# Shaping a minibinder for a Bacillaceae nuclease-related protein

The target is a nuclease-related domain-containing protein from Bacillaceae.

Target sequence: MFDYFTENLLEDCYIINDLLLQINNTTFQMDATIISSEGIHLFEIKNYEGDYYYQNDRMYTMNHKEISNPLNQIRRNETLFQQLLQKNGWGNKTITSSVVFINPEFTLYQASLSLPFIFPTQVQRYLKRMDYHSLKLNKIQKQLAGKLTSLHIDNSPFQNYHHMTIKNYRKEYSVKHVIHSK

Starting binder sequence: SEKERRKIKFAAALFYAIFSVLGRKQGKSSKKVEKFLKKLKKAVKKALKKKDAEELQEEFLKLNKEFLKSS

Computed backbone of the complex, before any changes:
Amino acid sequence: MFDYFTENLLEDCYIINDLLLQINNTTFQMDATIISSEGIHLFEIKNYEGDYYYQNDRMYTMNHKEISNPLNQIRRNETLFQQLLQKNGWGNKTITSSVVFINPEFTLYQASLSLPFIFPTQVQRYLKRMDYHSLKLNKIQKQLAGKLTSLHIDNSPFQNYHHMTIKNYRKEYSVKHVIHSK
Amino acid sequence: SEKERRKIKFAAALFYAIFSVLGRKQGKSSKKVEKFLKKLKKAVKKALKKKDAEELQEEFLKLNKEFLKSS
């Protein structure tokens, strides 16, 4: 569900949720996109519960059943998003991608430290890596957020609460600018 | 201290995104999601007043546990 959100408390970044985009007839969806002065941050959000292990770039249950590795989706999305940005004149933007595992009962064995995984208790460590987000937003980030919103493809039939929430946020909190038609 | 304020705001953005996206994926009503976003907003204001990003993280963990249970 597409969601564009800014408030006075969050004036240092733009948040776009459930962004659906297209490049070269290929569509892709991103769970969360956060635009800051330092770059664009992509997040895939997973609520897996229980014990898993990571082997050969794949994820498995303790019963050795393979499940979808969310890193594949975020890597694909990053590549397609970079191409879209380049085609639209934004090719010099830094993109970082992470998978957020939000369930405190999630354990993943054998994942290397280099993988862009954020476990529930690691948010502070992640925030320390992001301390370069020290500058205020300027017109460049505003123009980028506006462009991405305009490129969003709304193919979903309306769903109850998710669609209504997006409308309310877009009406009250989107970009805080008036489109002048005169 | 300005760096800490900005860290709190970025964390708030991430936590808002997490609740919004999980609410959709788990089929929660928008009213229920908005309830948690309001609680998060209060925690952000408190953390900004204290200039303490750990305060926000601790409150998010509590809210997230409650949020996941409410589905």
């Amino acid at each position: 569900m597409f969601d564009y959100f800014t408030e006075n408390l969050l004036e240092d970044c733009y948040i776009i949720n459930d962004l659906l985009l297209q490049i070269n007839n290929t569509t892709f969806q991103m769970d969360a996109t956060i635009i800051s002065s330092e770059g664009i941050h992509l997040f895939e959000i997973k609520n897996y519960e229980g014990d898993y292990y990571y082997q050969n770039d794949r994820m498995y249950t303790m019963n050795h059943k393979e499940i979808s590795n969310p890193l594949n989706q975020i890597r694909r999305n990053e590549t397609l998003f970079q191409q879209l940005l380049q085609k639209n004149g934004w090719g010099n933007k830094t993109i970082t991608s992470s998978v957020v595992f939000i369930n405190p009962e999630f354990t993943l064995y054998q994942a290397s430290l280099s993988l862009p995984f954020i476990f529930p208790t690691q948010v502070q460590r992640y925030l320390k890596r992001m301390d370069y987000h020290s500058l205020k937003l300027n017109k460049i980030q505003k123009q980028l957020a506006g462009k991405l919103t305009s490129l969003h493809i709304d193919n979903s039939p309306f769903q109850n609460y998710h669609h209504m929430t997006i409308k309310n946020y877009r009406k009250e909190y989107s970009v805080k600018h008036v489109i002048h038609s005169k | 201290s300005e760096k800490e304020r900005r860290k709190i705001k970025f964390a708030a953005a991430l936590f808002y995104a997490i609740f919004s996206v999980l609410g959709r994926k788990q089929g929660k009503s928008s009213k229920k999601v908005e309830k948690f976003l309001k609680k998060l907003k209060k925690a952000v204001k408190k953390a900004l007043k204290k200039k303490d990003a750990e305060e926000l993280q601790e409150e998010f963990l509590k809210l997230n546990k409650e949020f996941l249970k409410s589905s």

Every structure and outcome here comes from comparing computer predictions, and none has been measured.

## 1. Binder positions 18 and 60

Would you anticipate weaker binding after swapping isoleucine 18 to leucine and phenylalanine 60 to leucine? Yes, far weaker binding is predicted, so the starting design remains our baseline.

The binder's Ile18, on helix 1, rests against the target's Ile45 and Ile102, while Phe60 reaches Ile102 from helix 3. After the swaps, the binder cannot be placed reliably. Leucine is also hydrophobic, so shape may matter at one or both positions.

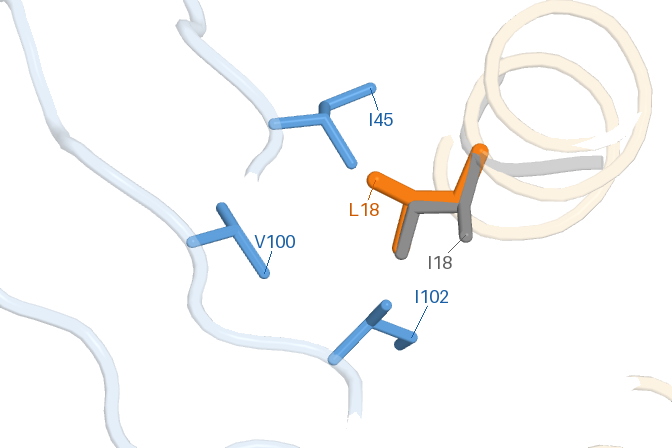
Isoleucine 18 to leucine, with the old side chain gray, the new one orange, and target Ile45, Val100 and Ile102 blue. Dashes in these pictures mark polar contacts in a single prediction; some don't hold up in repeat predictions, and the text doesn't count them.

## 2. Binder positions 6, 10 and 57

Which binds more tightly, the baseline or a design swapping arginine 6 to tyrosine, phenylalanine 10 to serine and glutamine 57 to threonine? The baseline is predicted to.

On helix 1, Phe10 nestles among the target's Ile34, His41, Tyr126 and Leu127, whereas little serine only grazes Met130. That lost packing is a plausible cause, although the other swaps also remove hydrogen bonds to the target's backbone at Ser134 and Gln124.

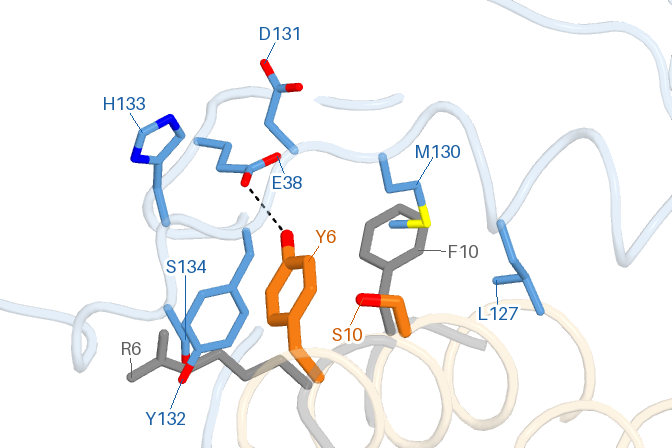
Arginine 6 to tyrosine and phenylalanine 10 to serine, with target Leu127, Met130, Tyr132 and Ser134.

## 3. Binder positions 12, 23 and 34

True or false: swapping alanine 12 to tyrosine, glycine 23 to alanine and glutamate 34 to leucine boosts affinity? False; predicted affinity goes down.

Tyr12 adds packing against the target's Leu9 and Leu10, but Gly23's backbone hydrogen bond to target His162 disappears, as does binder Tyr16's contact with target Phe5. Position 34 makes no lasting contact either way. The losses may outweigh the gain.

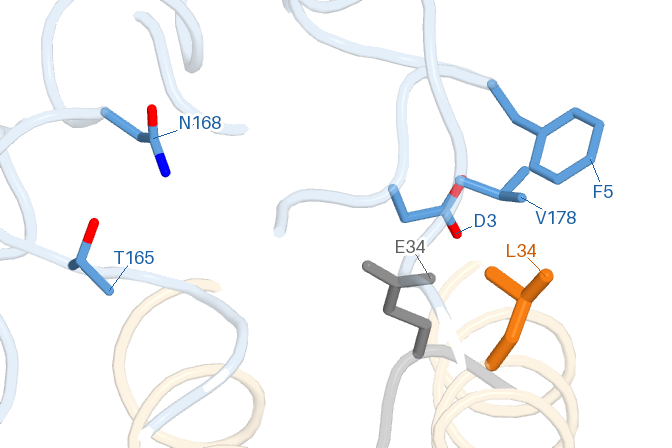
Glutamate 34 to leucine, with target Asp3, Phe5 and Thr165.

## 4. Binder positions 15 and 24

Is there any binding penalty from swapping phenylalanine 15 to arginine and arginine 24 to lysine? Yes, a large one is predicted.

Arg24, late in helix 1, forms salt bridges with the target's Asp18 and Asp31 and touches His162. Lysine keeps the charge but holds only Asp18, perhaps because it lacks arginine's broad, forked tip. Position 15 also trades hydrophobic contact with target Val123 for a hydrogen bond to Gln124, so either swap could be responsible.

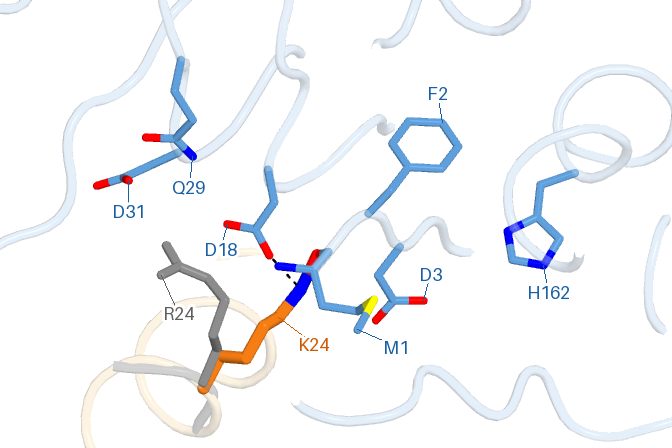
Arginine 24 to lysine, with target Asp18, Asp31 and His162.

## 5. Binder positions 11, 24 and 29

Should we worry about swapping alanine 11 to threonine, arginine 24 to phenylalanine and serine 29 to leucine? Yes, binding is predicted to worsen greatly.

Thr11 still meets the target's Leu127, and loop position 29 gives up only a faint touch on Tyr161. Uncharged Phe24, however, abandons the target's Asp18 and Asp31, which makes the missing salt bridges the likeliest explanation.

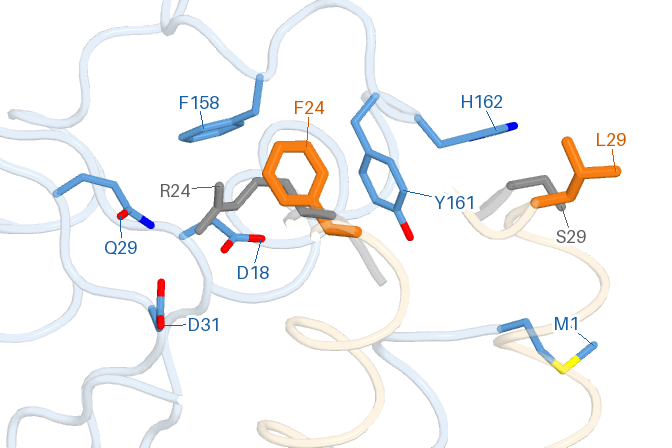
Arginine 24 to phenylalanine and serine 29 to leucine, with target Asp18, Asp31 and Tyr161.

## 6. Binder positions 9 and 53

Would you expect a design swapping lysine 9 to arginine and alanine 53 to leucine to bind less well? No, better binding is predicted, and both swaps enter the baseline.

Arg9 keeps lysine's contact with the target's Leu9 and adds a salt bridge to Asp12. On helix 3, Leu53 reaches the target's Lys128, where alanine had no stable partner. The charge pairing, the extra packing or both could account for the gain.

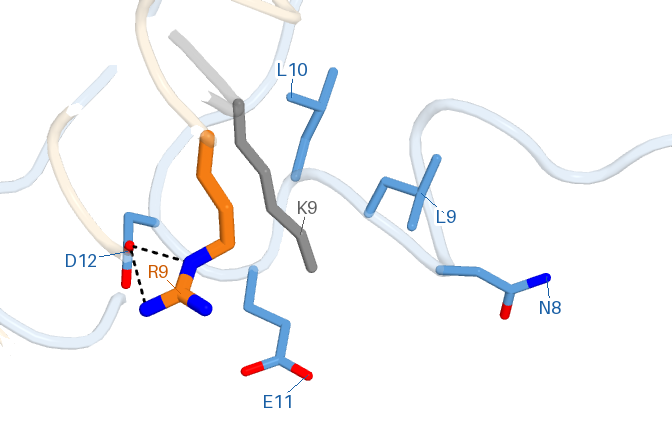
Lysine 9 to arginine, with target Leu9 and Asp12.

## 7. Binder positions 12 and 53

Swap alanine 12 to valine and leucine 53 to valine: does this design or the baseline bind more tightly? The baseline, by a wide predicted margin.

Val12 presses on the target's Leu10, which alanine only brushed, but the shorter Val53 loses Lys128. The binder's Phe10 also slips off target Phe43 and Leu127. Valine's branching close to the backbone may sit awkwardly in these helices.

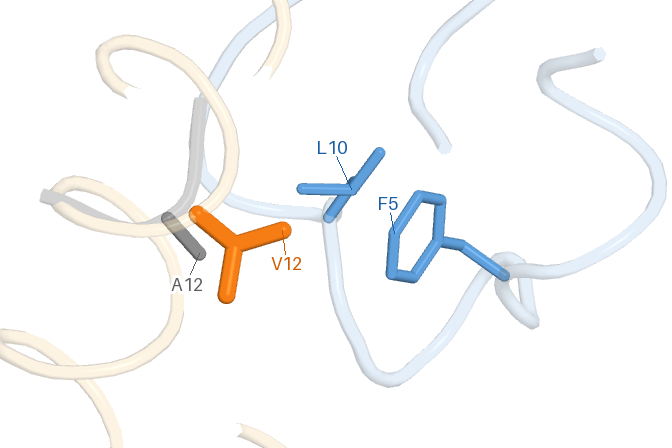
Alanine 12 to valine, with target Phe5 and Leu10.

## 8. Binder positions 10 and 20

True or false: swapping phenylalanine 10 to threonine and serine 20 to glutamate raises affinity? False; computed affinity falls steeply.

Glu20 turns a glancing contact with the target's Asn17 into a hydrogen bond. But where Phe10 lay against target Ile34, His41, Phe43, Leu127 and Met130, threonine only skims the surface, and the whole binder shifts. A small polar group probably cannot stand in for the ring.

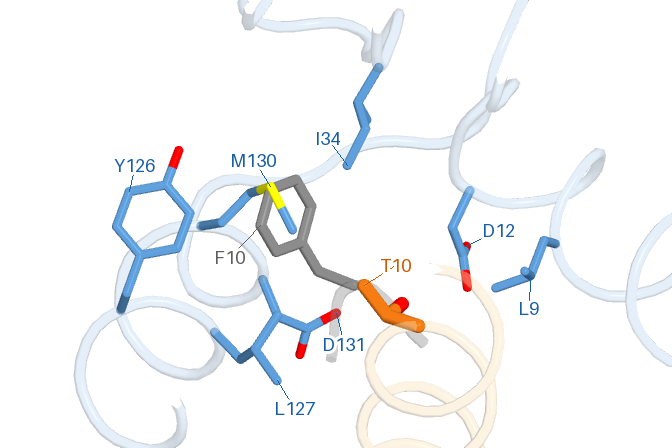
Phenylalanine 10 to threonine, with target Ile34, Leu127 and Met130.

## 9. Binder positions 28 and 53

Does swapping lysine 28 to arginine and leucine 53 to lysine carry a binding penalty? Yes, a penalty is predicted.

Loop position 28 has no settled contact before or after. Lys53 loosens leucine's hold on the target's Lys128, possibly because like charges repel, and the binder's Phe10 again loses target Phe43 and Leu127.

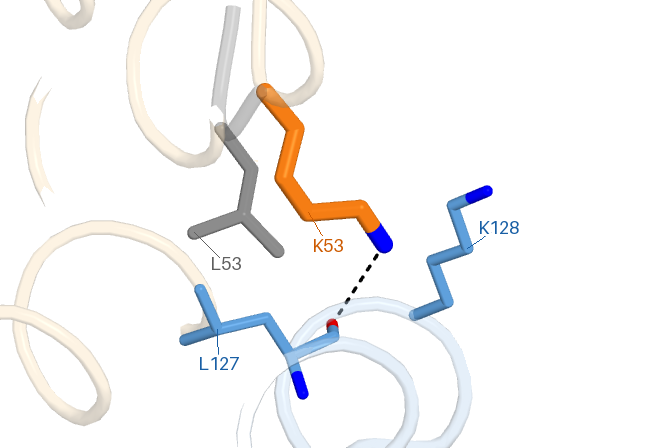
Leucine 53 to lysine, with target Leu127 and Lys128.

## 10. Binder positions 7, 9 and 12

Is there cause for concern in swapping lysine 7 to tryptophan, arginine 9 to tyrosine and alanine 12 to valine? Yes, modelled binding is far worse.

No trustworthy arrangement of the complex emerges, so new contacts cannot explain this. Lys7 and Ala12 hardly touched the target, while Arg9 made a salt bridge to its Asp12 that tyrosine cannot supply.

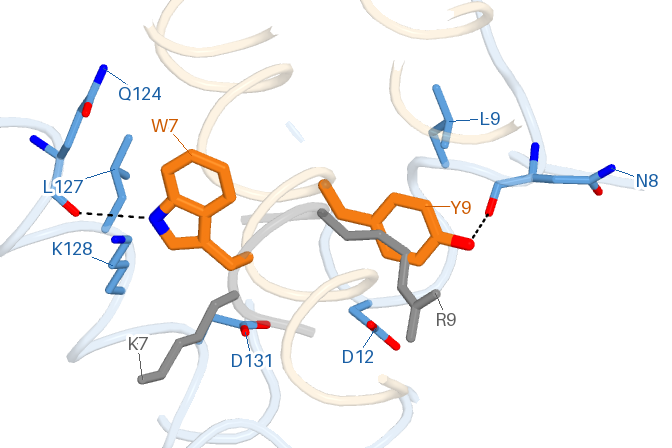
Arginine 9 to tyrosine and lysine 7 to tryptophan, with target Leu9, Asp12 and Lys128.

## 11. Binder positions 3, 12 and 25

Would you anticipate poorer binding from swapping lysine 3 to asparagine, alanine 12 to leucine and lysine 25 to leucine? Yes, weaker binding is expected.

Position 3 stays marginal, and Leu12 gains packing on the target's Leu9 and Leu10. Leu25, though, forfeits lysine's salt bridges to target Asp31 and Glu44 and its hydrogen bond to the Ile45 backbone. This acidic spot seems to favor a positive partner, despite the target's nearby Lys46.

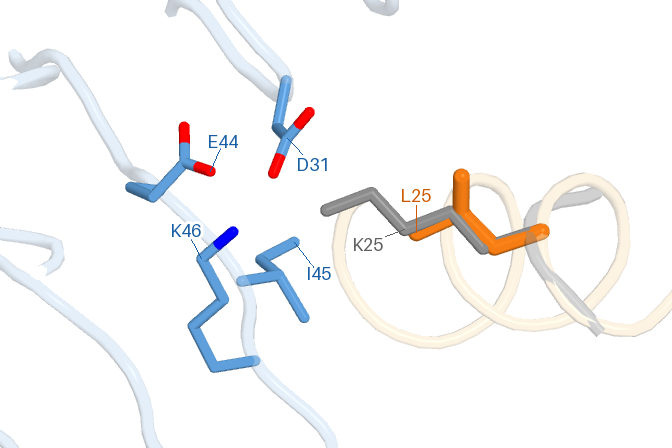
Lysine 25 to leucine, with target Asp31, Glu44, Ile45 and Lys46.

## 12. Binder positions 10, 14 and 22

Which holds the target better, the baseline or a design swapping phenylalanine 10 to glutamate, leucine 14 to methionine and leucine 22 to phenylalanine? The prediction strongly favors the baseline.

All three sit on helix 1's hydrophobic face, with Leu14 against target Phe43 and Leu22 against Ile45 and Ile102. The altered binder finds no dependable placement. Putting a charge in Phe10's oily pocket is a reasonable suspect, but there are no contacts to confirm it.

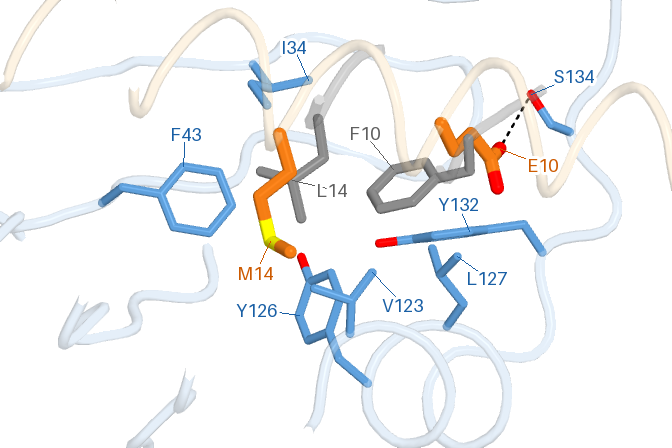
Phenylalanine 10 to glutamate and leucine 14 to methionine, with target Ile34, Phe43 and Leu127.

## 13. Binder positions 6 and 44

True or false: swapping arginine 6 to leucine and valine 44 to alanine improves affinity? False; predicted affinity stays about level, and neither swap is kept.

Position 6 exchanges the target's Ser134 for Asp12 and Tyr132. On helix 2, Ala44 retains target Leu9 but lets go of Phe5. These positions may be tolerant, or a gain and a loss may cancel.

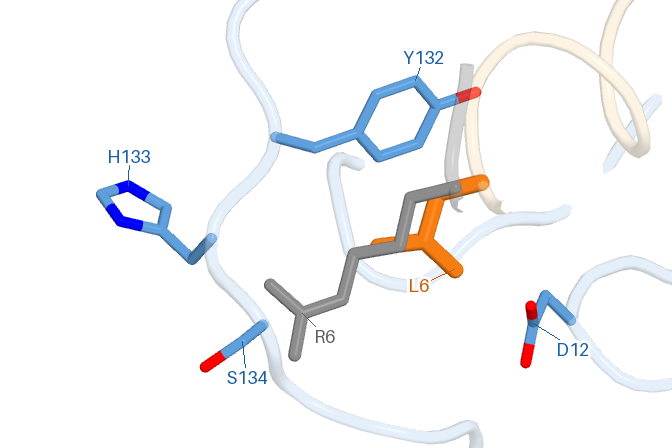
Arginine 6 to leucine, with target Asp12, Tyr132 and Ser134.

## 14. Binder positions 10, 16 and 54

Is there a binding cost to swapping phenylalanine 10 to isoleucine, tyrosine 16 to phenylalanine and glutamate 54 to arginine? Yes, the computed cost is large.

Ile10 meets the target's Asp12 and Met130 but misses Ile34, His41, Phe43 and Leu127, suggesting that being hydrophobic is not enough. Phe16 keeps target Phe5 and trades Ile15 for Leu9. Reversing the charge at 54 also breaks a salt bridge with target Lys128, so the blame may be shared.

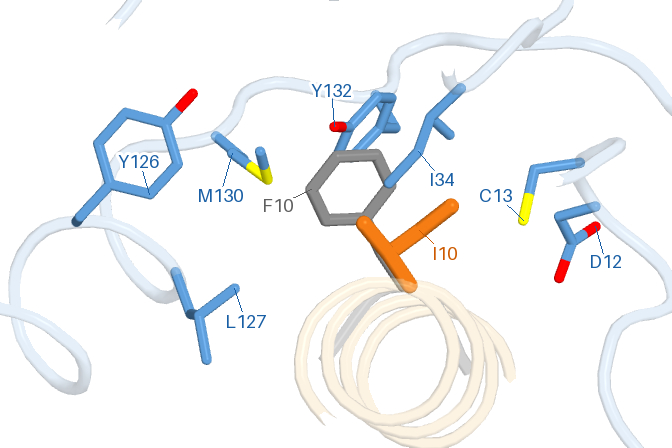
Phenylalanine 10 to isoleucine, with target Asp12, Ile34, Leu127 and Met130.

## 15. Binder positions 17 and 60

Would you expect binding to weaken on swapping alanine 17 to aspartate and phenylalanine 60 to tryptophan? Yes, it is predicted to weaken.

Ala17 made only light contact, whereas Asp17 hydrogen-bonds to the target's Asn17 and lies against Ala32. Tucking a charge there may cost more than the bond returns. Meanwhile, the bulkier Trp60 loses target Ile102.

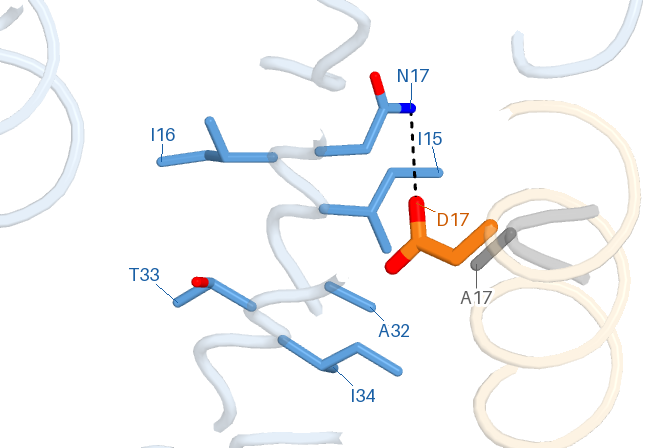
Alanine 17 to aspartate, with target Ile15, Asn17 and Ala32.

## 16. Binder positions 41 and 57

Swap lysine 41 to glutamate and glutamine 57 to valine: which binds more tightly, this design or the baseline? This design is predicted to, and it becomes the baseline.

On helix 2, Glu41 lies against the target's Phe5 and Leu9, as lysine did. Val57 gives up a hydrogen bond to the backbone of target Gln124 but keeps touching that residue and adds Val123. Better hydrophobic packing may be the reason, though neither swap is tested alone.

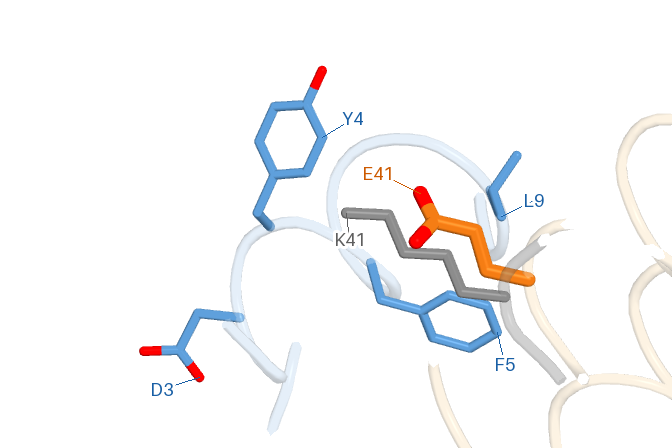
Lysine 41 to glutamate, with target Tyr4, Phe5 and Leu9.

## 17. Binder positions 7, 17 and 37

True or false: swapping lysine 7 to arginine, alanine 17 to serine and leucine 37 to isoleucine boosts affinity? True; predicted affinity rises, and all three join the baseline.

Arg7 preserves the hydrogen bond to the backbone of target Lys128. Ser17 bonds to the target's Asn17, as aspartate did, but without a charge, and Ile37 firms up a faint contact with target Phe2. Either addition could help, and the gain comes even though binder Leu53 leaves Lys128.

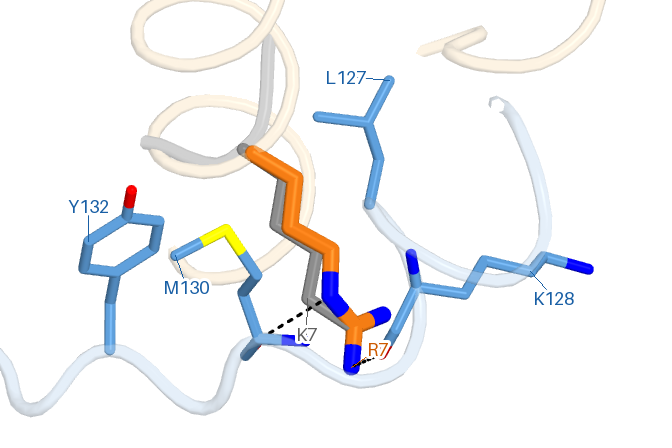
Lysine 7 to arginine, with target Leu127, Lys128 and Met130.

## 18. Binder positions 22, 25 and 64

Any binding penalty from swapping leucine 22 to tryptophan, lysine 25 to valine and asparagine 64 to aspartate? Yes, one is predicted, so the baseline stands.

Trp22 keeps the target's Ile45 and Ile102 and adds Asn47. Val25, however, loses the salt bridges to target Asp31 and Glu44, and binder Arg24 also releases Asp31. Asp64 lacks asparagine's hydrogen bond to the Ile102 backbone. Extra bulk apparently does not repay these polar losses.

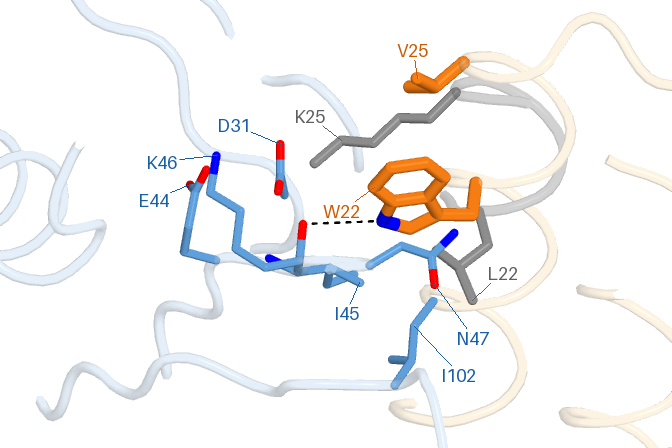
Leucine 22 to tryptophan and lysine 25 to valine, with target Asp31, Glu44, Ile45 and Ile102.

## What does this target want from a binder?

Design 17 is the best overall, with far better predicted binding than the start. It carries Arg7, Arg9, Ser17, Ile37, Glu41, Leu53 and Val57.

Final sequence: SEKERRRIRFAAALFYSIFSVLGRKQGKSSKKVEKFIKKLEKAVKKALKKKDLEELVEEFLKLNKEFLKSS

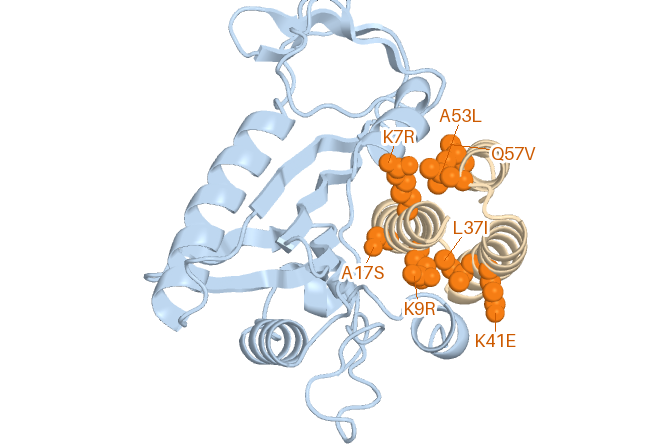
The whole final complex, with the target pale blue, the binder pale orange and side chains that differ from the start as orange spheres.

Because the swaps always came in groups, each preference is an inference. The predictions favor a hydrophobic face on helix 1: an aromatic Phe10 among the target's Ile34, His41, Phe43 and Leu127, Leu14 beside it, and Ile18 and Leu22 against target Ile45 and Ile102.

They also favor positive side chains facing the target's acids, with Arg9 at Asp12, Arg24 spanning Asp18 and Asp31, and Lys25 at Asp31 and Glu44. A small, neutral Ser17 suits target Asn17. The other helices lend nonpolar support, with Ile37, Leu53, Val57 and Phe60 meeting the target's Phe2, Leu127, Val123 and Ile102, respectively.

What do the predictions advise against? Every design that replaces the binder's Phe10, Arg24, Lys25 or Phe60 fares worse, as does every design that enlarges Ala12, even where new packing appears. They favor adding contacts while leaving that hydrophobic face and its flanking salt bridges intact.